Mutating an antibody Fv against a BsuPI domain protein

The target is an intracellular proteinase inhibitor BsuPI domain-containing protein from Paenibacillaceae, or possibly one domain of it. All structures and binding outcomes here are computed predictions, not laboratory measurements.

Target sequence: MNLDYEAKVVFIPETGKRGERVTMKVDYENVDPSESDRSVLRISEYGIYDVMKKEGDRSFSWSYSIPWEAPLRTYEIEVYVLDAQGNKGPIQSVRYQVSG

Starting design: VH: EVQLVESGAEVKKPGSSVKVSCKASGGSFRASPFSWVRQAPGQGLEWMGRIFLLFDSLRYAQKFQGRVTITADESTSTAYMELSSLRSEDTAVYYCARLDYSDTDPDQYYWGQGTTVTVSS VL: QSALTQPASVSGSLGQSVTISCTGTSSEVGDLDRVSWYQQHPGKAPNLMIYDSNRASGVSNRFSGSKSGNTASLTISGLQAEDEADYYCSSDAEDPLYVFGGGTKLTVL

In silico complex, binder last:
């Protein structure tokens, strides 16, 4: 697996409020499509682990309705690919702000 | 995939308490809120409260404040609702419901089969 | 009292279409972004039909959801006898009125 791959992450909306639905889209670059079988989203601070929806060979999405109980803070979100054999690629980290 | 199995039907006397259990399988127990919803015969659905372990949150509907206690045991993936000082108007079917905030079916409640509680003397 | 207002009953003939409304009752506009619709037959738990204008898995394309402003709508086309049931809208609102509308009884004539 190419260890230099990059995750291009977009959030829609770019920042969120409680009670809103957020969609994260991830496009992996510099990875062979045969090695981007799945993408995992992880929020380790909260013990969250989700396999993202596959949209294309290197493209994935994940959506979540922001709970009213969620603290107003910036969250560290990790993403990485899994190949067909379950081998994990390098973790990419991004930040998402919940402000209202 | 996600399943909620509630405890069996109960017949109770006025003034007593009932505790209903809801065993969850599938998904992450702590990452979804668990609500309790009741329905009296011929009536609509009535939200009683919810517990959300991920954020250490517990909320009750004002009507039930002081009579309802909602708890959860993460080690057994089981949520509980206890209603005290029972009255005849508490006769209802009690549902547990798991609210799924996940990607596939957002804001979907997954429902237990319901627990009939009959309060009679 | 529900913060979501539904008509108490609606009726339609076999093969016709009906629409059931669900309206927020306060200046807290926008709470309807996460409206879901449930069908309930007697003696059964509610069954999800629509979530945020999308059909739940396995639900007939005769069922559709829409929203405009603070009103969500469930439309059932090609009415069949088995559509006779109670229908509830639901929203995950900020207030502890996470909340079912009062319910609408659909009668199929």
């Amino acid at each position: 697996m190419n260890l230099d791959y990059e995750a291009k992450v977009v959030f829609i909306p770019e920042t969120g409020k409680r009670g809103e639905r957020v969609t994260m889209k991830v496009d992996y670059e510099n990875v062979d499509p045969s090695e981007s079988d799945r993408s995992v989203l992880r929020i380790s601070e909260y013990g969250i682990y989700d396999v993202m929806k596959k949209e294309g060979d290197r493209s994935f999405s994940w959506s979540y309705s922001i709970p009213w109980e969620a603290p107003l803070r910036t969250y560290e979100i990790e993403v990485y690919v899994l190949d067909a054999q379950g081998n994990k690629g390098p973790i990419q980290s991004v930040r998402y702000q919940v402000s209202g | 995939e996600v399943q909620l199995v509630e405890s069996g039907a109960e017949v109770k006397k006025p003034g007593s308490s009932v505790k209903v259990s809801c065993k969850a399988s599938g998904g992450s127990f702590r990452a979804s809120p668990f609500s309790w919803v009741r329905q009296a015969p011929g009536q609509g659905l009535e939200w009683m409260g919810r517990i959300f372990l991920l954020f250490d949150s517990l909320r009750y509907a004002q009507k039930f404040q002081g009579r309802v206690t909602i708890t959860a045991d993460e080690s057994t993936s089981t949520a509980y609702m206890e209603l005290s000082s029972l009255r005849s108007e508490d006769t209802a079917v009690y549902y547990c419901a798991r609210l799924d905030y996940s990607d596939t079916d957002p804001d979907q409640y997954y429902w237990g089969q319901g627990t009939t509680v009959t309060v009679s003397s | 009292q529900s913060a979501l207002t539904q008509p108490a009953s609606v009726s339609g003939s076999l093969g016709q279409s009906v629409t059931i409304s669900c309206t927020g009752t306060s200046s807290e506009v926008g709470d309807l972004d996460r409206v879901s619709w449930y069908q309930q037959h007697p003696g059964k738990a509610p069954n999800l039909m629509i979530y945020d204008s999308n059909r739940a898995s396995g639900v007939s394309n005769r069922f559709s959801g829409s929203k405009s402003g603070n009103t969500a709508s469930l439309t059932i086309s090609g009415l069949q006898a088995e559509d006779e049931a109670d229908y509830y809208c639901s929203s995950d609102a900020e207030d502890p009125l996470y909340v079912f509308g009062g319910g609408t009884k659909l009668t199929v004539l």

Binder residues are labelled heavy or light, and numbering runs sequentially along each chain, not by an antibody scheme.

The starting design rests its CDR-H2 loop against a target loop. Heavy Arg50 forms a salt bridge with target Glu69, heavy Ser57 lies against that glutamate, and heavy Phe52 covers both it and target Pro67. Heavy Phe55 reaches from these residues to target Ala70, Pro71 and Tyr46, while heavy Leu54 meets target Tyr46 and Ile48. In CDR-H3, heavy Tyr101 and Asp107 hydrogen-bond to target Ser65 on a strand, and heavy Pro106 touches target Arg21. The light chain contacts target Gly19 and Ser65 through CDR-L1, and target Trp68 through CDR-L3.

1. Lysine in place of light Arg34 is expected to leave the complex about as stable as before. The CDR-L1 arginine hydrogen-bonds to the backbone of target Gly19 and rests against Gly19 and Ser65. Lysine keeps the charge but only grazes both, suggesting that these contacts contribute little. The starting design remains the running best.

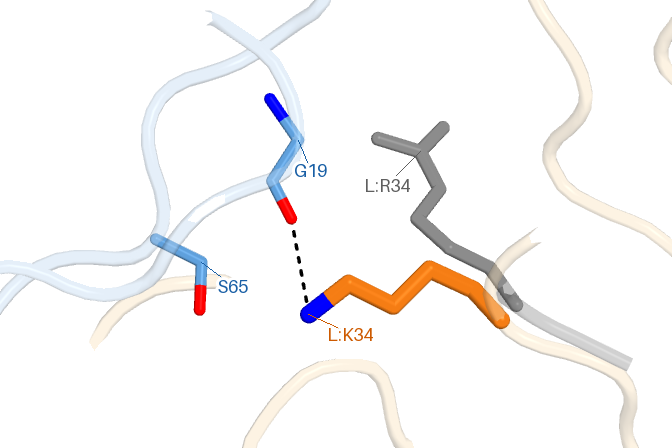
Light Arg34 (gray) to lysine (orange), with target Gly19 and Ser65 (blue) and the old binder laid onto the new pose. These views use one predicted model apiece and draw its polar contacts as dashes; a bond that most other predictions lack is treated as absent in the text.

2. Introduced into the running best, tryptophan in place of light Ala93 produces no net change in predicted binding. Alanine's backbone hydrogen-bonds to target Trp68, whereas the new tryptophan only brushes it. The large ring apparently finds little useful surface from this CDR-L3 position, and it is not kept.

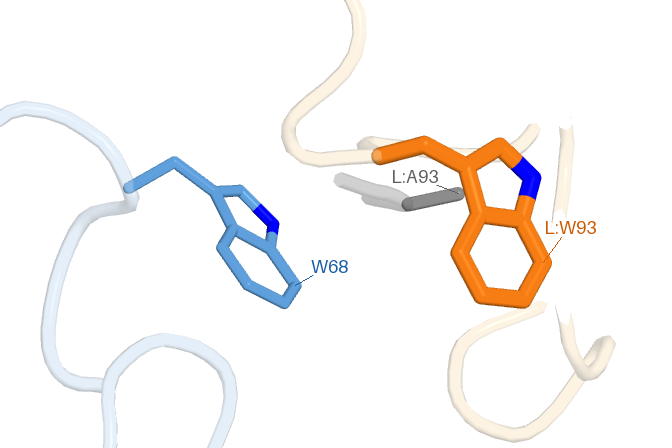
Light Ala93 to tryptophan, beside target Trp68.

3. With methionine in place of light Asp92, the design is predicted to be an inferior binder. The aspartate hydrogen-bonds through its backbone to target Trp68, and the variant cannot be placed reliably on the target. Methionine has the same backbone, so aspartate's side chain may help shape CDR-L3.

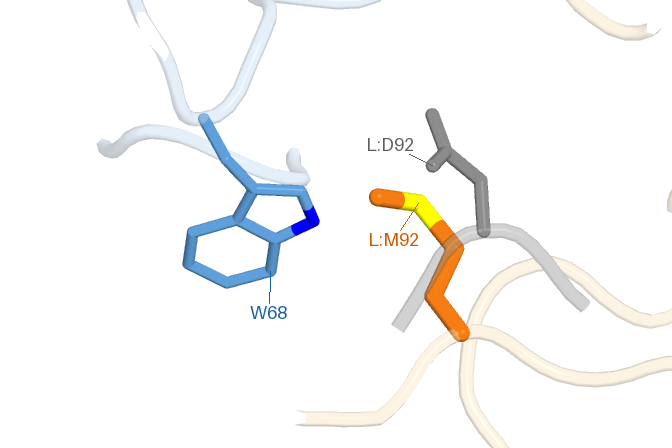
Light Asp92 to methionine, laid onto the earlier pose beside target Trp68.

4. The variant with threonine in place of light Ala93 is predicted to bind better, and becomes the running best. The backbone hydrogen bond to target Trp68 persists. Light Asp92 loses its own bond to that residue, but light Leu97 now lies against the ring and light Glu94 gains a salt bridge with target Arg18. Threonine branches close to the backbone and may settle the loop into a more suitable shape.

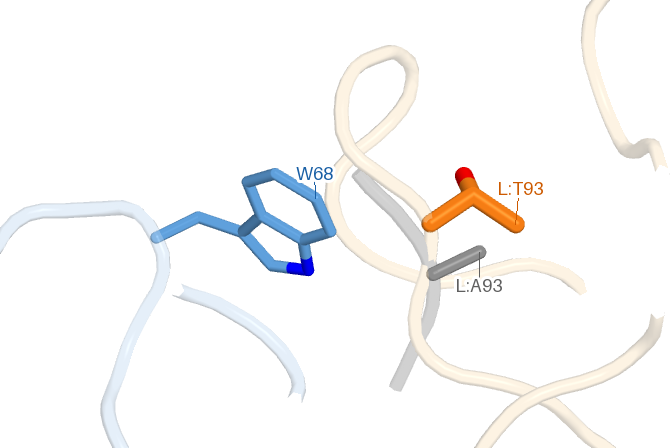
Light Ala93 to threonine, beside target Trp68.

5. In a word, the prediction for histidine in place of heavy Phe52 is worse. Histidine retains the contact with target Glu69 but loses Pro67, and the salt bridge from light Glu94 to target Arg18 also goes. Proline stacks well against aromatic faces, and the smaller, more polar histidine ring probably serves it less well.

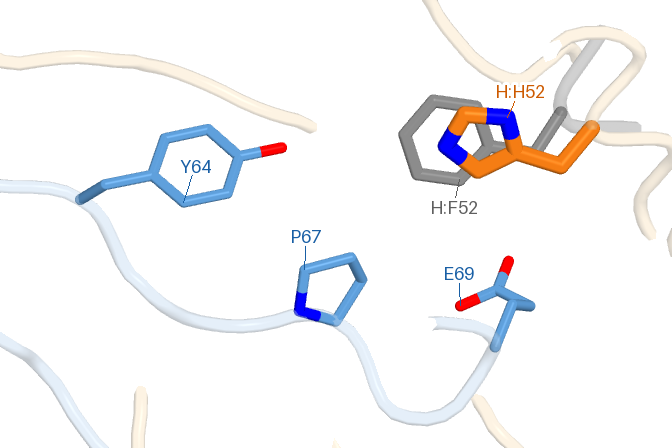
Heavy Phe52 to histidine, with target Tyr64, Pro67 and Glu69.

6. Tryptophan in place of heavy Tyr101, together with proline in place of heavy Asp107, is expected to weaken the complex. In the running best, the tyrosine lies across target Tyr64, Ser65 and Pro67, while the aspartate has no consistent contact. The variant's pose is uncertain. A bulkier ring or a stiffer CDR-H3 backbone could be responsible, and this design cannot separate them.

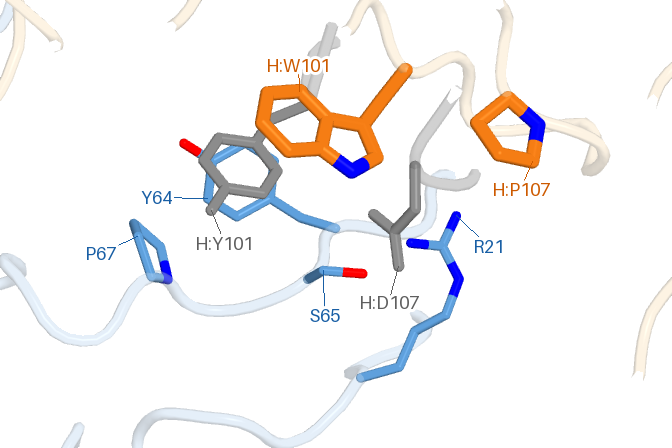
Heavy Tyr101 to tryptophan and Asp107 to proline, laid onto the earlier pose with target Arg21, Tyr64, Ser65 and Pro67.

7. Introduced into the running best, valine in place of light Glu94 produces a loss in predicted binding. Glutamate pairs with target Arg18 and leans on Trp68. No dependable pose emerges for the variant, but short, uncharged valine cannot make that salt bridge, a likely reason for the loss.

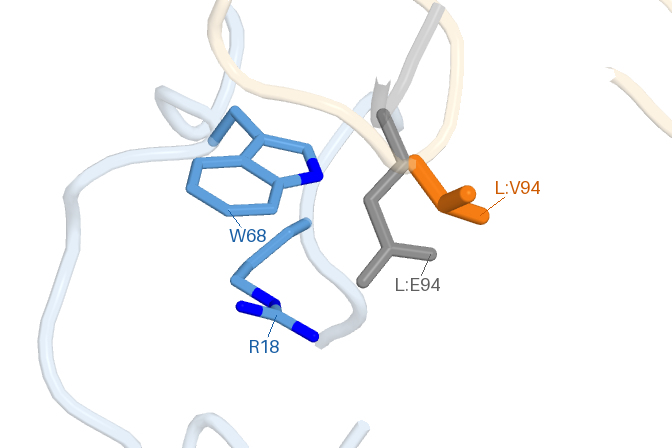
Light Glu94 to valine, with target Arg18 and Trp68.

8. With histidine in place of heavy Arg50, the design is predicted to be a far inferior binder. Arginine supplies the salt bridge to target Glu69, and the variant has no well-defined placement. Histidine is shorter and mostly uncharged at neutral pH, so it probably lacks both the reach and the charge needed here.

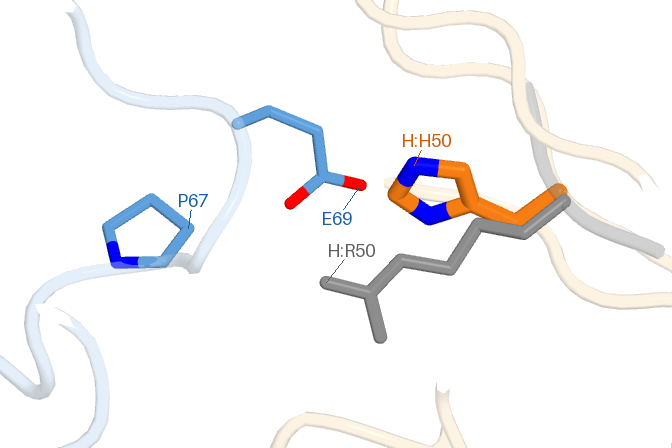
Heavy Arg50 to histidine, laid onto the earlier pose with target Pro67 and Glu69.

9. The variant with tyrosine in place of heavy Phe55 and valine in place of light Glu94 is predicted to bind worse. It also sits differently. The tyrosine keeps target Tyr46, Pro67 and Pro71, trades Glu69 and Ala70 for Ile48 and Tyr64, and hydrogen-bonds to Tyr75. The valine leaves target Arg18 and Trp68 for Arg42, which it touches and bonds to through its backbone. Since valine alone is already unfavorable, the tyrosine's own effect is unclear.

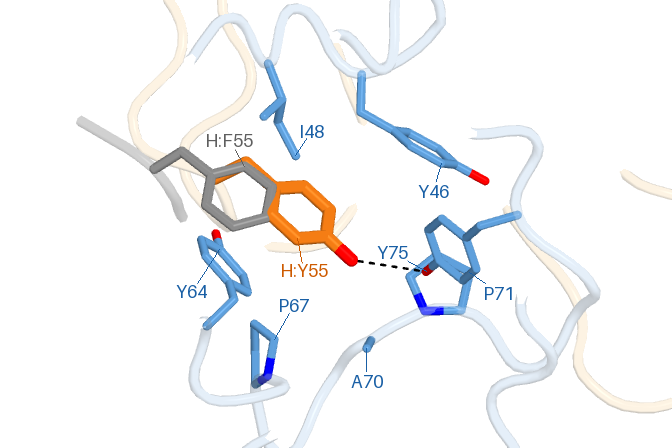
Heavy Phe55 to tyrosine, with target Tyr46, Ile48, Tyr64, Pro67, Ala70, Pro71 and Tyr75 and the old binder laid onto the new pose.

10. Summed up briefly, the prediction for arginine in place of heavy Ser57 plus asparagine in place of light Glu94 is far worse. The serine sits against target Glu69, and the glutamate engages target Arg18 and Trp68. The new contacts cannot be assigned. Arginine might crowd a site already served by heavy Arg50, and asparagine gives up a charge, but neither mutation is tested alone.

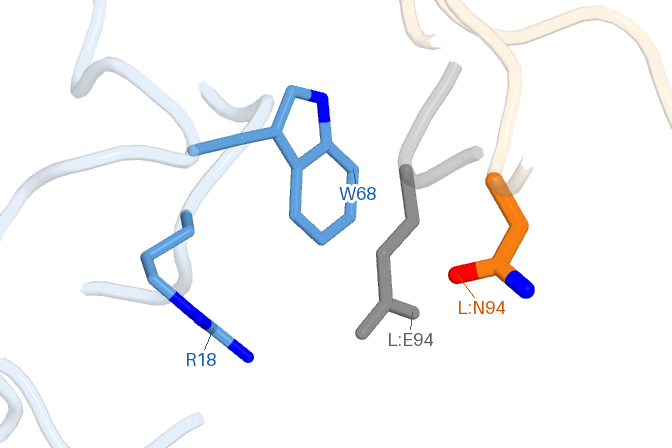
Light Glu94 to asparagine, laid onto the earlier pose with target Arg18 and Trp68.

11. Glutamine in place of light Leu97 is expected to weaken the complex. This CDR-L3 leucine rests on target Trp68 and Glu69, and the variant yields no trustworthy pose. A polar amide is probably a poorer partner for the tryptophan ring than leucine's hydrocarbon.

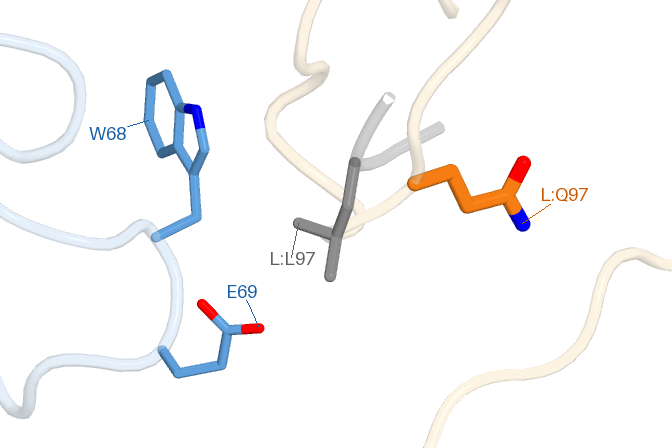
Light Leu97 to glutamine, with target Trp68 and Glu69.

12. Introduced into the running best, arginine in place of heavy Phe52 lowers predicted binding. Phenylalanine covers target Pro67 and Glu69, while the arginine's position is unresolved. A positive charge near glutamate looks attractive, but this result, like that for histidine, suggests that a nonpolar ring matters more.

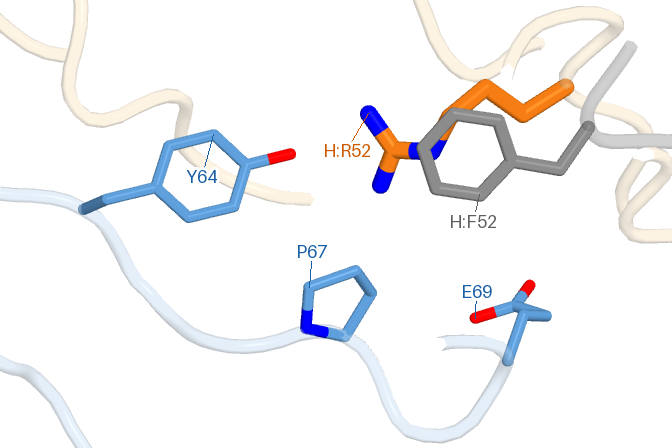
Heavy Phe52 to arginine, laid onto the earlier pose with target Tyr64, Pro67 and Glu69.

13. With lysine in place of light Arg34 and aspartate in place of light Thr93, the design is predicted to be an inferior binder. Lysine loses arginine's contact with target Ser65. Aspartate keeps the backbone bond to target Trp68 and also presses against it, but light Leu97 leaves that ring and light Glu94 loses its salt bridge to target Arg18. Lysine's neutral result in design 1 casts suspicion on the aspartate, although the background differs.

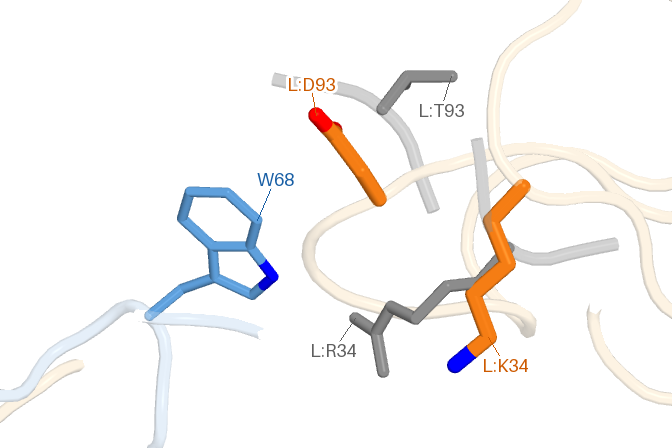
Light Arg34 to lysine and Thr93 to aspartate, with target Trp68 and the old binder laid onto the new pose.

14. The variant with glycine in place of heavy Asp105 is predicted to bind better, and becomes the running best. The aspartate has no lasting contact and glycine only skims target Arg21, so the benefit seems indirect. Heavy Ser102 gains a backbone hydrogen bond to target Arg21, and heavy Leu54 regains target Ile48. Glycine's flexibility, or the removal of a charge, may let CDR-H3 settle closer, although heavy Asp103 now approaches the similarly negative target Asp50.

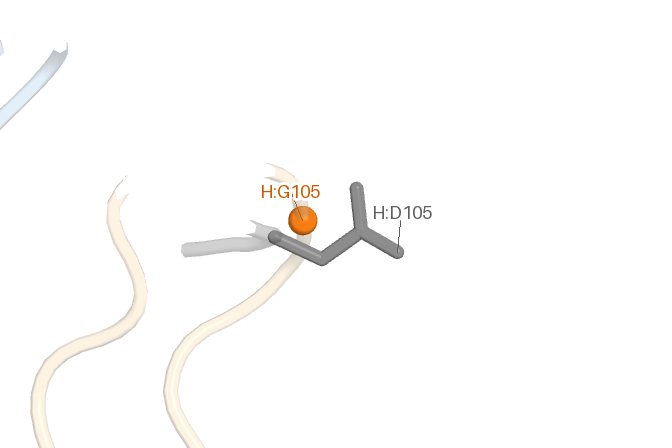
Heavy Asp105 to glycine, with no target residue close enough to be drawn.

15. In short, the prediction for arginine in place of heavy Phe52, now in the glycine-bearing running best, is far worse. Again the ring covering target Pro67 and Glu69 is removed, and again no reliable pose results. The altered CDR-H3 does not appear to compensate.

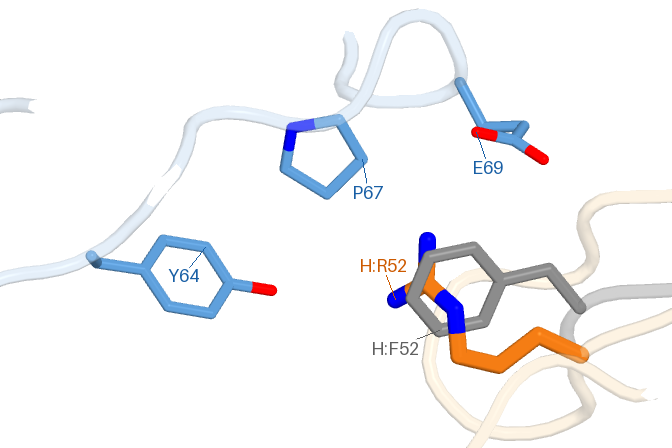
Heavy Phe52 to arginine, overlaid on the earlier pose beside target Tyr64, Pro67 and Glu69.

16. Histidine in place of heavy Asp103, together with glutamate in place of heavy Asp107, is expected to strengthen the complex greatly. Where aspartate faces a like charge, histidine hydrogen-bonds to target Asp50. It keeps the contact with target Trp62, adds Tyr64, and hydrogen-bonds to the Ser63 backbone through both its own backbone and its side chain. Glutamate preserves its predecessor's salt bridge with target Arg21 and hydrogen bond to Ser65, while light Arg34 gains a bond to the backbone of target Ile66. Relieved repulsion and a closer fit to the strand plausibly explain the gain, but neither mutation is isolated. Both are carried forward.

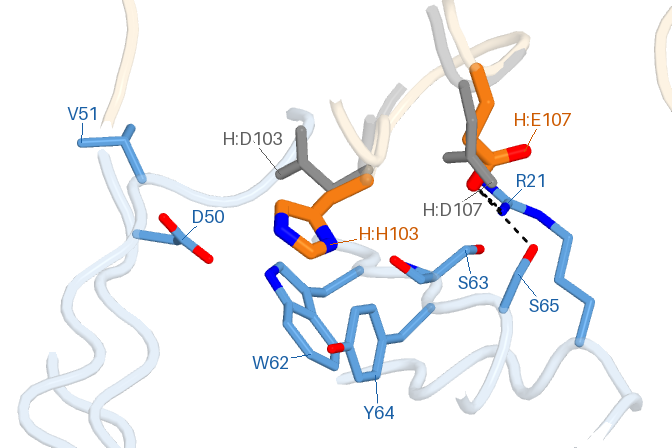
Heavy Asp103 to histidine and Asp107 to glutamate, with target Arg21, Asp50, Val51, Trp62, Ser63, Tyr64 and Ser65.

17. Introduced into the running best, lysine in place of light Arg34 leaves predicted binding about the same. Arginine now touches target Gly19 and Ser65 and bonds to the backbones of Ser65 and Ile66, whereas lysine scarcely reaches Gly19 and Ser65. The contacts do not explain why this costs so little. Arginine stays.

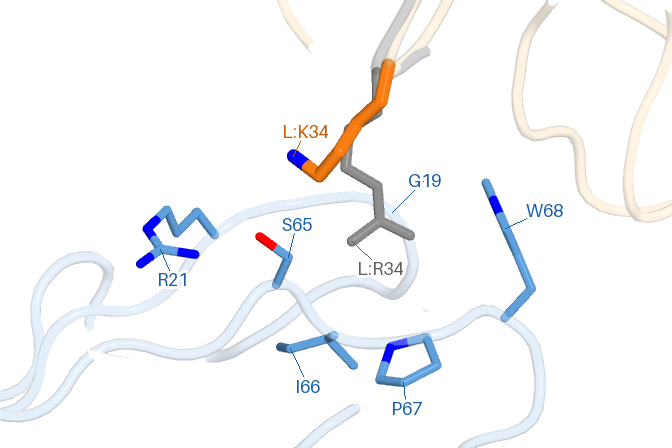
Light Arg34 to lysine, with target Gly19, Arg21, Ser65, Ile66, Pro67 and Trp68.

Design 16 is the best overall, carrying light Thr93 and heavy His103, Gly105 and Glu107. Its interface is confidently modelled, and it is predicted to bind far better than the start.

Final design: VH: EVQLVESGAEVKKPGSSVKVSCKASGGSFRASPFSWVRQAPGQGLEWMGRIFLLFDSLRYAQKFQGRVTITADESTSTAYMELSSLRSEDTAVYYCARLDYSHTGPEQYYWGQGTTVTVSS VL: QSALTQPASVSGSLGQSVTISCTGTSSEVGDLDRVSWYQQHPGKAPNLMIYDSNRASGVSNRFSGSKSGNTASLTISGLQAEDEADYYCSSDTEDPLYVFGGGTKLTVL

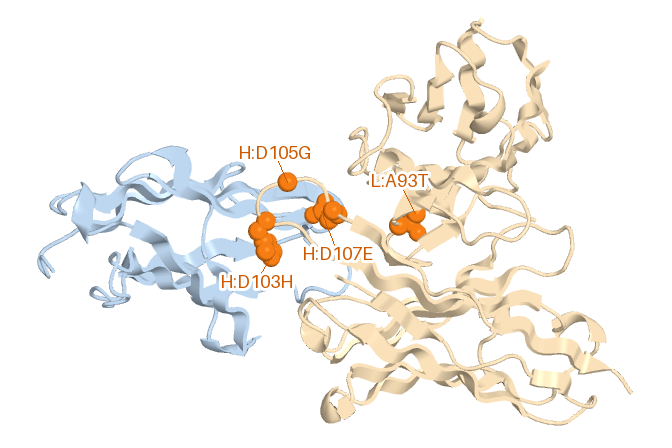
The final complex, with the target pale blue, the binder pale orange and side chains that differ from the start as orange spheres.

The predictions favor a binder that holds the target loop from Pro67 to Pro71. That calls for a long, positive side chain at heavy 50 to pair with target Glu69 and a nonpolar aromatic ring at heavy 52, with heavy Leu54 and Phe55 covering the neighboring surface. Around target Trp68 and Arg18, they favor threonine at light 93, glutamate at light 94 and hydrophobic leucine at light 97, with light Asp92 retained.

Along the target strands, they favor keeping heavy Tyr101, using glycine at heavy 105, and combining a hydrogen-bonding histidine at heavy 103 with glutamate at heavy 107. Light 34 tolerates either arginine or lysine. The changes to avoid are shortening and neutralizing heavy Arg50, putting polar residues at heavy 52 or light 97, removing the charge of light Glu94, and probably placing a negative charge beside target Asp50.